# Substitutions in a nanobody designed against a HicB antitoxin

Target, a bacterial HicB family antitoxin: MTTKSRPKSLRLTAEVWKEGSMYTAYCRELDLASCGRTIEEAWNNLREVFQIFLKETSQKGTLKELLAEAGLMDQGDRIGRPEHFIGHLELPLPS

Starting nanobody (VHH): EVQLVESGGGLVQPGGSLRLSCAASGYTFRLYANGWYRQAPGKGREFVAAIYPGGTIDYADSVKGRFTISRDNSKNTVYLQMNSLRAEDTAVYYCAAERLGRRGERYWGQGTQVTVSS

Co-folded model of the target and the binder:
Amino acid sequence: MTTKSRPKSLRLTAEVWKEGSMYTAYCRELDLASCGRTIEEAWNNLREVFQIFLKETSQKGTLKELLAEAGLMDQGDRIGRPEHFIGHLELPLPS
Amino acid sequence: EVQLVESGGGLVQPGGSLRLSCAASGYTFRLYANGWYRQAPGKGREFVAAIYPGGTIDYADSVKGRFTISRDNSKNTVYLQMNSLRAEDTAVYYCAAERLGRRGERYWGQGTQVTVSS
């Protein structure tokens, strides 16, 4: 069990919101989603979806191309979207 | 090519049981929500049950406690065990495969008739 590949991590964005009785977890970079009865369940299910996606696309030899199309770049110790900032804007409603 | 093939429908008396099967091919089974919808005559299609990516299961309130969804990942097959059937369960039952996300990829089987009558 010898491999020459360096360990790298993949950094993705996930957001979770409630839809009816379930929470949806969504990754917009790869357009992958999951759901669960709690935020934690939805989050953990999305992690499993990522593992399945990575395995399948690696076996098909399409993983590198799909990550590049999603704008995910080699940043040294991780692959992720460069210069990616996330925040909330709070604006007053018109009176 | 995605294919969903339902089987197991039929005529059954009230209180009886049926087991529906849906054999799936042409997509990565575990990345999709796999489940069942039904459509009674003159009505819209309604959700029955689904297994979501990651294994979470959901049921419509009208079937909770009576129907059980399950799957066999090695056979790419989803099942619906329907117990304590009622006349209002009479419908065409459709197998569905949905990839959650903005692409909205959805596939339907041809449907299988379930009729509950004396």
């Amino acid at each position: 069990m010898t491999t020459k590949s360096r360990p790298k991590s993949l950094r993705l964005t996930a957001e979770v919101w409630k839809e009816g009785s379930m929470y949806t977890a969504y990754c917009r970079e790869l357009d992958l989603a999951s759901c669960g009865r709690t935020i934690e369940e939805a989050w953990n299910n999305l992690r499993e979806v990522f593992q399945i996606f990575l395995k399948e696309t690696s076996q098909k030899g399409t993983l590198k191309e799909l990550l590049a199309e999603a704008g995910l770049m080699d940043q040294g110790d991780r692959i992720g979207r460069p210069e990616h900032f996330i925040g909330h804007l709070e604006l007053p409603l018109p009176s | 090519e995605v294919q969903l093939v339902e089987s197991g429908g039929g005529l059954v008396q009230p209180g009886g049981s049926l087991r529906l099967s849906c054999a799936a091919s042409g997509y990565t089974f575990r990345l999709y929500a796999n489940g069942w919808y039904r459509q009674a005559p003159g009505k819209g299609r309604e959700f029955v049950a689904a297994i979501y990516p990651g294994g979470t299961i959901d049921y419509a309130d009208s079937v909770k406690g009576r129907f059980t969804i399950s799957r066999d990942n090695s056979k790419n097959t989803v099942y619906l065990q329907m117990n304590s059937l009622r006349a209002e369960d009479t419908a065409v039952y459709y197998c569905a495969a949905e990839r959650l996300g903005r692409r909205g990829e959805r596939y339907w089987g041809q449907g299988t008739q379930v009729t509950v009558s004396s």

The site combined a strand surface (target Met22, Tyr26 and Asp31 through Gly36), loop residues Leu30 and Arg37, and a helical face from Glu41 to Glu56. Numbering is sequential along each chain, not by antibody convention.

Nothing was measured: all structures and outcomes here were computed. Each design was compared with the reference, the best design up to that point. The first reference was the starting nanobody, which had no reliable modelled pose.

## Design 1: I57L + D58Y + R99K

I57L + D58Y + R99K came out behind in the prediction. Neither this CDR2 and CDR3 variant nor the reference could be placed confidently, so no contacts explained the difference.

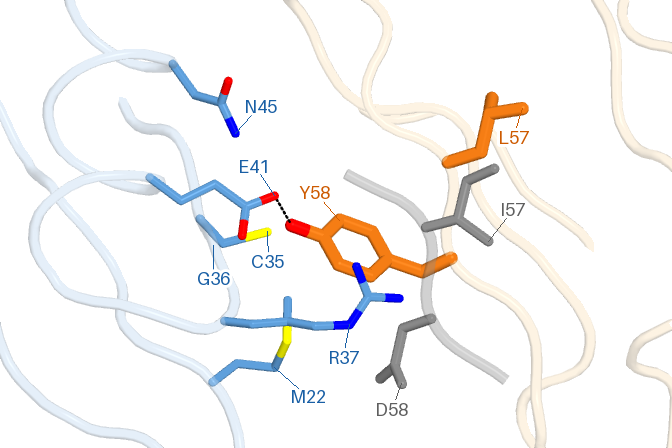
I57L and D58Y with target Cys35, Gly36 and Arg37, showing old side chains in gray, new ones in orange and target residues in blue. Only one of the repeated predictions is pictured each time, with dashes for its possible hydrogen bonds; the text goes by what most predictions agree on, which may be fewer bonds.

## Design 2: L100W + G101L

L100W + G101L gave a poorer predicted binder. Both substitutions added bulk to CDR3, but the pose remained uncertain and the cause unclear.

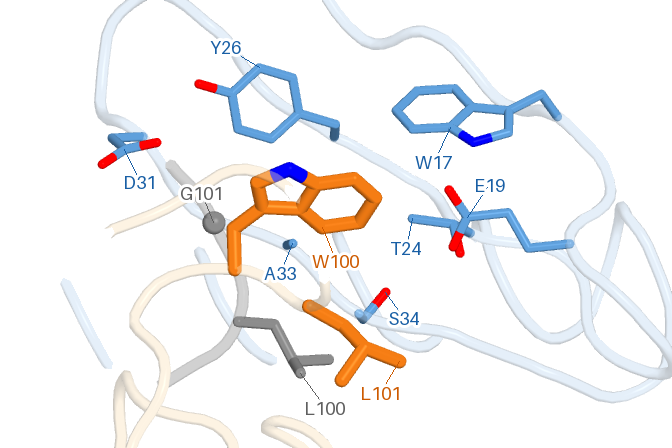
L100W and G101L with target Tyr26, Asp31, Ala33 and Ser34.

## Design 3: L31F + T56V + D58Y

L31F + T56V + D58Y was a predicted loss. Making CDR1 more aromatic and CDR2 less polar still left no dependable pose to interpret.

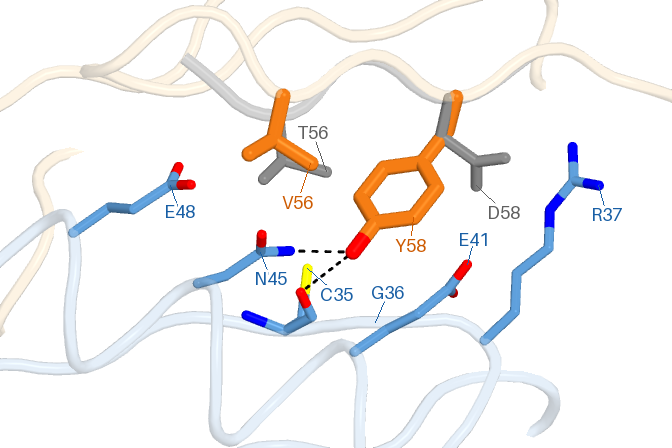
T56V and D58Y with target Arg37, Glu41 and Asn45, the old binder overlaid on the new pose.

## Design 4: L31M

With L31M, the modelled interface improved, and this design became the reference. A credible pose emerged, with CDR1 Met31 resting against Ile52 and Phe53 of the target helix. Methionine is unbranched and flexible, and may have fitted this hydrophobic patch more easily than leucine.

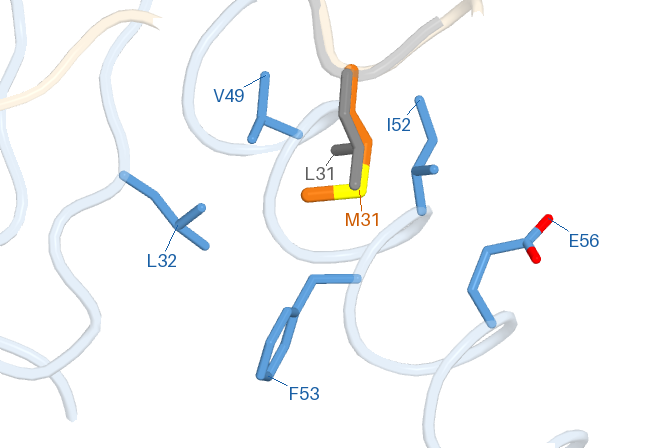
L31M with target Val49, Ile52 and Phe53.

## Design 5: T28S + R30M

T28S + R30M was expected to hurt badly. In CDR1, Thr28 had touched target Glu56, while Arg30 had formed a salt bridge with target Glu48 and leaned on Ile52. The variant lost its defined pose, and either substitution could have been responsible.

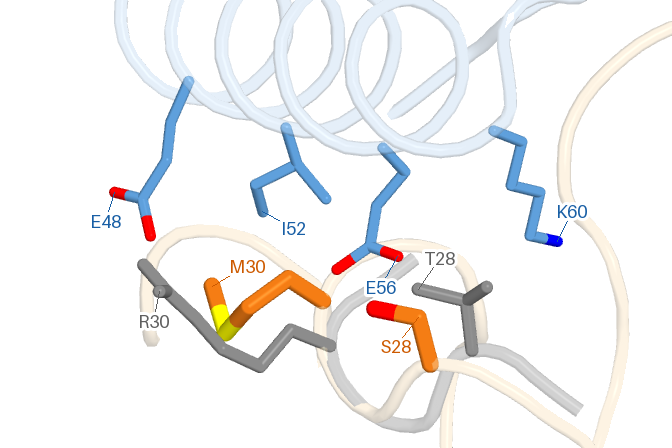
T28S and R30M with target Glu48, Ile52 and Glu56, the variant overlaid on the earlier pose.

## Design 6: L100K

L100K fell behind in the prediction. CDR3 Leu100 had lain against target strand residues Ala33 and Ser34; with lysine, the pose became unreliable. A charge was probably costly to bury there.

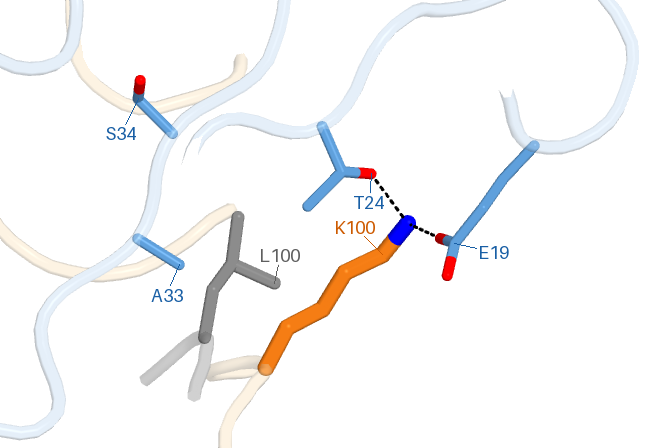
L100K with target Ala33 and Ser34.

## Design 7: R30K

R30K produced a large predicted loss. Lysine kept the positive charge that Arg30 had offered target Glu48, yet the nanobody no longer docked convincingly. Charge alone could not explain this result.

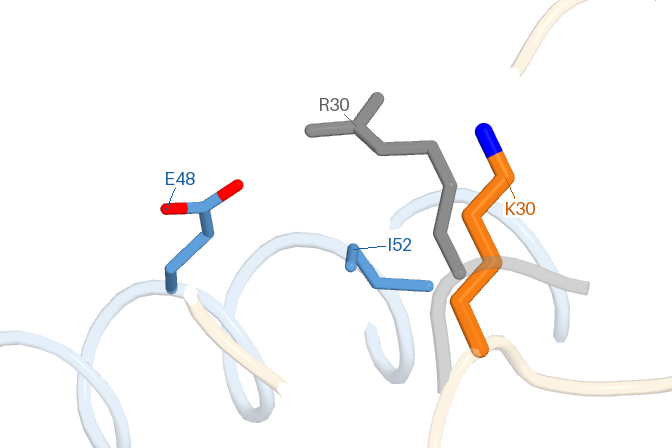
R30K with target Glu48 and Ile52.

## Design 8: R99Y + L100M

R99Y + L100M made a far better predicted binder and the new reference. CDR3 Arg99 had only grazed target Leu30, Asp31 and Leu32, whereas Tyr99 lay against Asp31 and hydrogen-bonded to its backbone. Met100 kept leucine's contacts with target Ala33 and Ser34 and also reached Cys35, while binder Arg103 stopped packing against Asp31. A closer fit along the strand probably helped, though the two substitutions' shares were unknown.

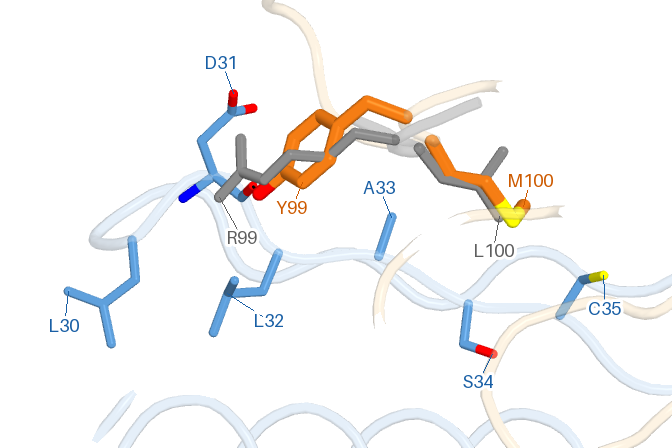
R99Y and L100M with target Leu30 through Cys35.

## Design 9: P53I

The modelled interface deteriorated sharply with P53I. Isoleucine preserved the contact of CDR2 Pro53 with target Val49, but the backbone hydrogen bond to target Ser34 disappeared. Proline's ring may have held the loop in the shape that bond needed.

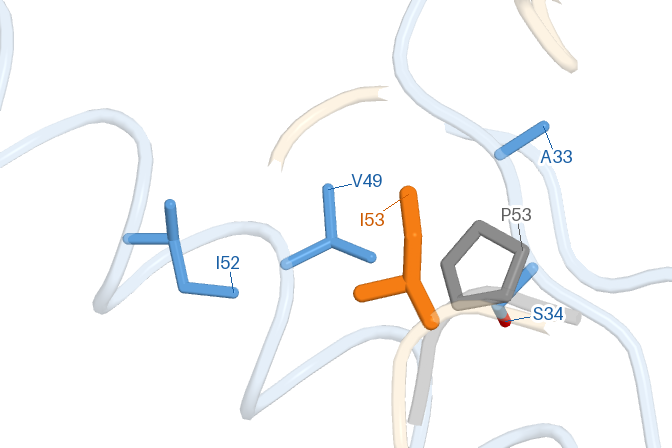
P53I with target Ser34 and Val49.

## Design 10: Y52W + G54L

Y52W + G54L came out far behind in the prediction, without a trustworthy pose. In CDR2, Tyr52 had nestled against target Met22 and Cys35, and Gly54 had skimmed Ser34, Asn45 and Glu48. Either larger residue may have crowded the junction of strand and helix.

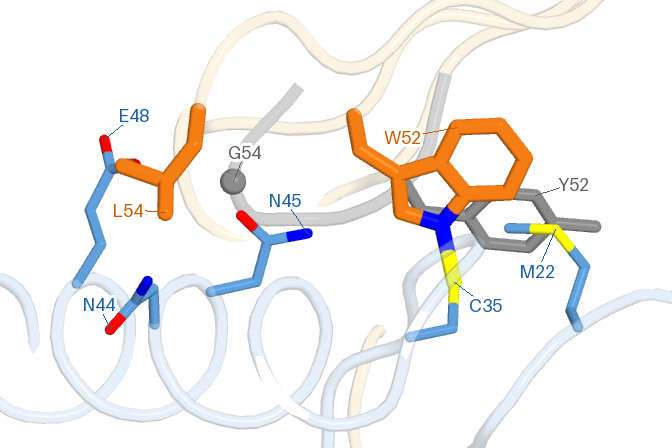
Y52W and G54L with target Met22, Cys35, Asn45 and Glu48.

## Design 11: R30E + I57D + R103K

R30E + I57D + R103K was a predicted gain and took over as the reference. CDR2 Asp57 kept isoleucine's backbone hydrogen bond to target Arg37 and added a salt bridge to it, while binder Asp58 lost its own. CDR3 Lys103 retained arginine's backbone hydrogen bond to target Asp31. Binder Pro53 gained packing against Ser34, and Thr56 lost contact with Met22.

Glu30 still touched target Ile52 but replaced the salt bridge to Glu48 with a like-charge pairing, so that bridge was evidently dispensable here. Asp57 may have offset the repulsion, but no substitution was isolated.

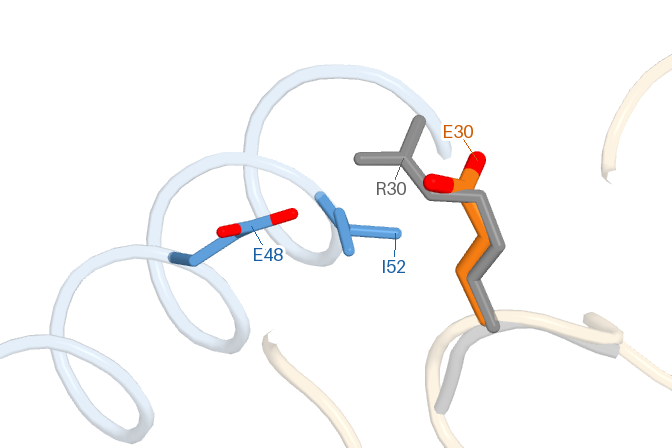
R30E with target Glu48 and Ile52.

## Design 12: M31W + P53L + G101N

M31W + P53L + G101N was a much poorer predicted binder, with no settled pose. Met31 had covered target Ile52 and Phe53, Pro53 had engaged Ser34 and Val49, and CDR3 Gly101 had brushed Tyr26, Asp31 and Ala33. Losing proline may have contributed, as in design 9, but all three residues grew.

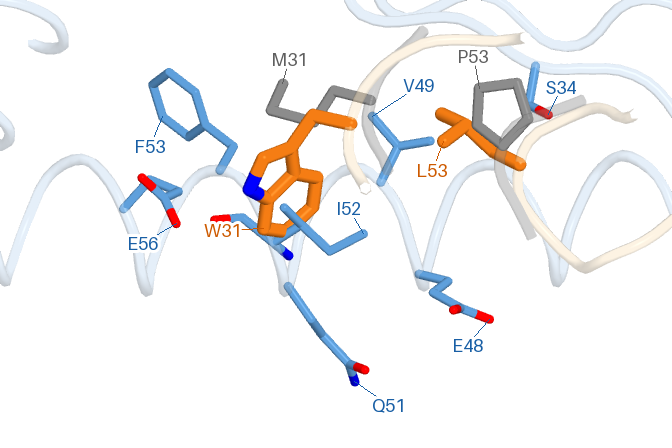
M31W and P53L with target Ser34, Val49, Ile52 and Phe53, the variant overlaid on the earlier pose.

## Design 13: Y52N

Y52N was expected to hurt greatly, and the pose became uncertain. Small, polar asparagine probably could not replace the tyrosine ring against the sulfur-containing target residues Met22 and Cys35.

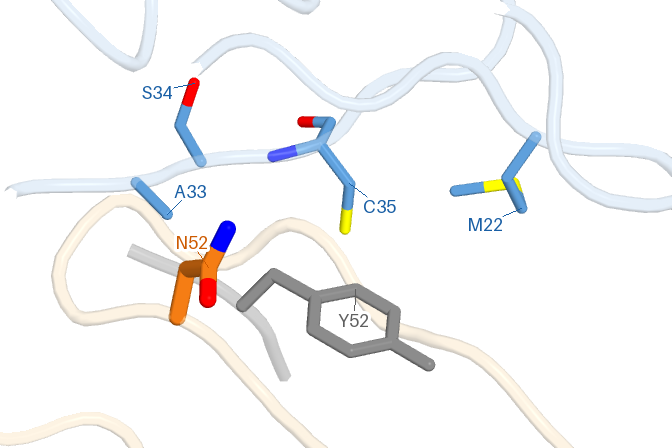
Y52N with target Met22 and Cys35.

## Design 14: T56S

With T56S, the modelled interface deteriorated. Serine kept the hydrogen bonds of CDR2 Thr56 to target Glu41 and Asn45 but lost its packing against Gly36, Arg37 and Glu41. Threonine's methyl group therefore appeared to matter.

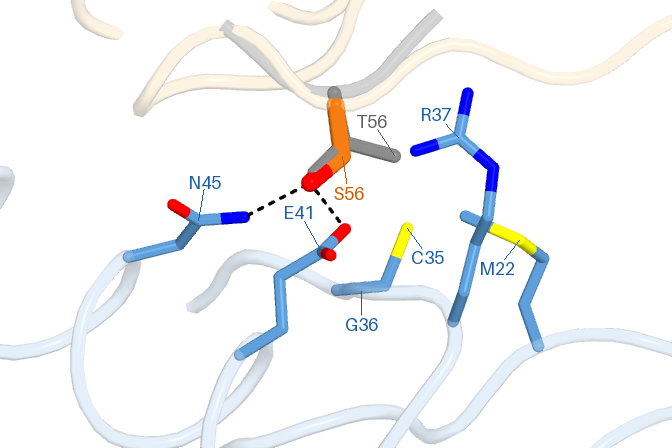
T56S with target Gly36, Arg37, Glu41 and Asn45.

## Design 15: G101E

G101E brought a large predicted loss and left the pose unresolved. Gly101 had only lightly touched target Tyr26, Asp31 and Ala33. Since leucine and asparagine here also belonged to losing designs, the loop may have needed glycine's small size or flexibility; glutamate could additionally have repelled Asp31.

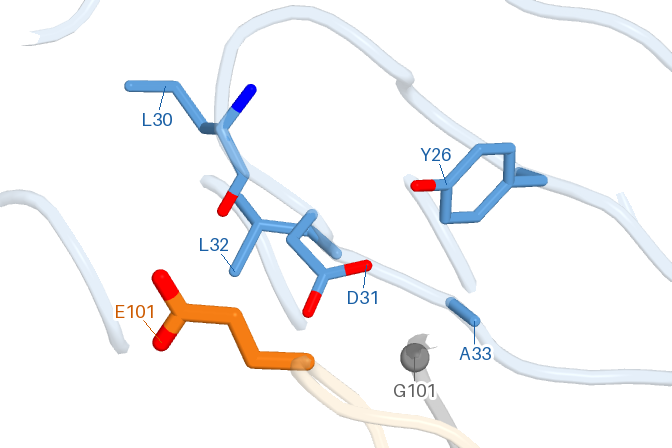
G101E with target Tyr26, Asp31 and Ala33, the variant overlaid on the earlier pose.

## Design 16: G54S + Y99H + K103T

G54S + Y99H + K103T finished far behind in the prediction. Gly54 had sat just off target Asn45 and Glu48, while Tyr99 and Lys103 had both hydrogen-bonded to target Asp31. With no reliable pose remaining, the damage could not be assigned to one substitution.

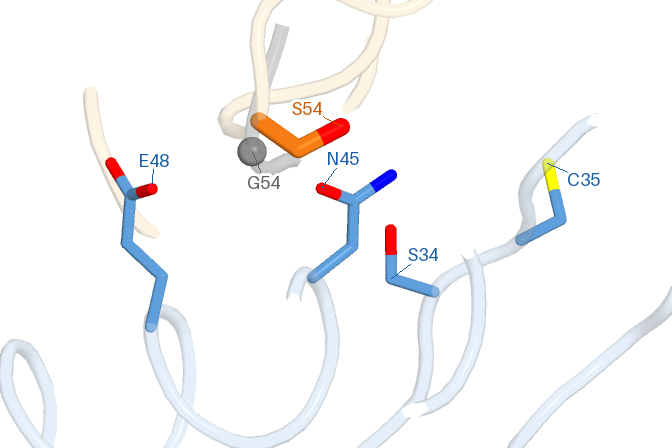
G54S with target Ser34, Cys35, Asn45 and Glu48.

## What this target wants from a binder

Design 11 was best overall, carrying R30E + L31M + I57D + R99Y + L100M + R103K. It was a far better predicted binder than the start, although its modelled interface was only moderately confident.

Final nanobody: EVQLVESGGGLVQPGGSLRLSCAASGYTFEMYANGWYRQAPGKGREFVAAIYPGGTDDYADSVKGRFTISRDNSKNTVYLQMNSLRAEDTAVYYCAAEYMGRKGERYWGQGTQVTVSS

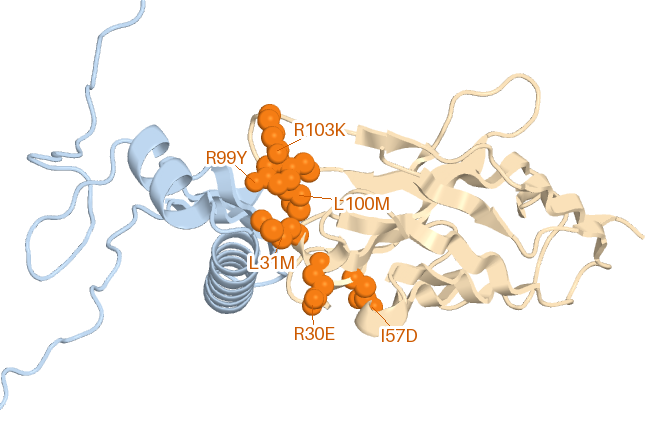
The final complex, with the target pale blue, the binder pale orange and side chains differing from the start as orange spheres.

In CDR1, the predictions favored flexible, hydrophobic Met31 against target Ile52 and Phe53. Glu30 was tolerated near target Glu48, but was never shown to help by itself.

In CDR2, they favored aromatic Tyr52 against target Met22 and Cys35, rigid Pro53 at Ser34 and Val49, and Thr56 for both packing and hydrogen bonding around Glu41 and Asn45. Acidic Asp57 complemented target Arg37, though it arrived with other substitutions.

In CDR3, they favored Tyr99 with hydrophobic Met100 along target Asp31 through Cys35, followed by Gly101. Binder Arg102 rested on target Tyr26 and, like Lys103, made a backbone hydrogen bond to Asp31.

The predictions argued against lysine at binder position 30 or 100, replacing Tyr52 or Pro53, trimming Thr56, and adding a side chain at Gly101. Gly54 also looked best left alone, though it was changed only in combination.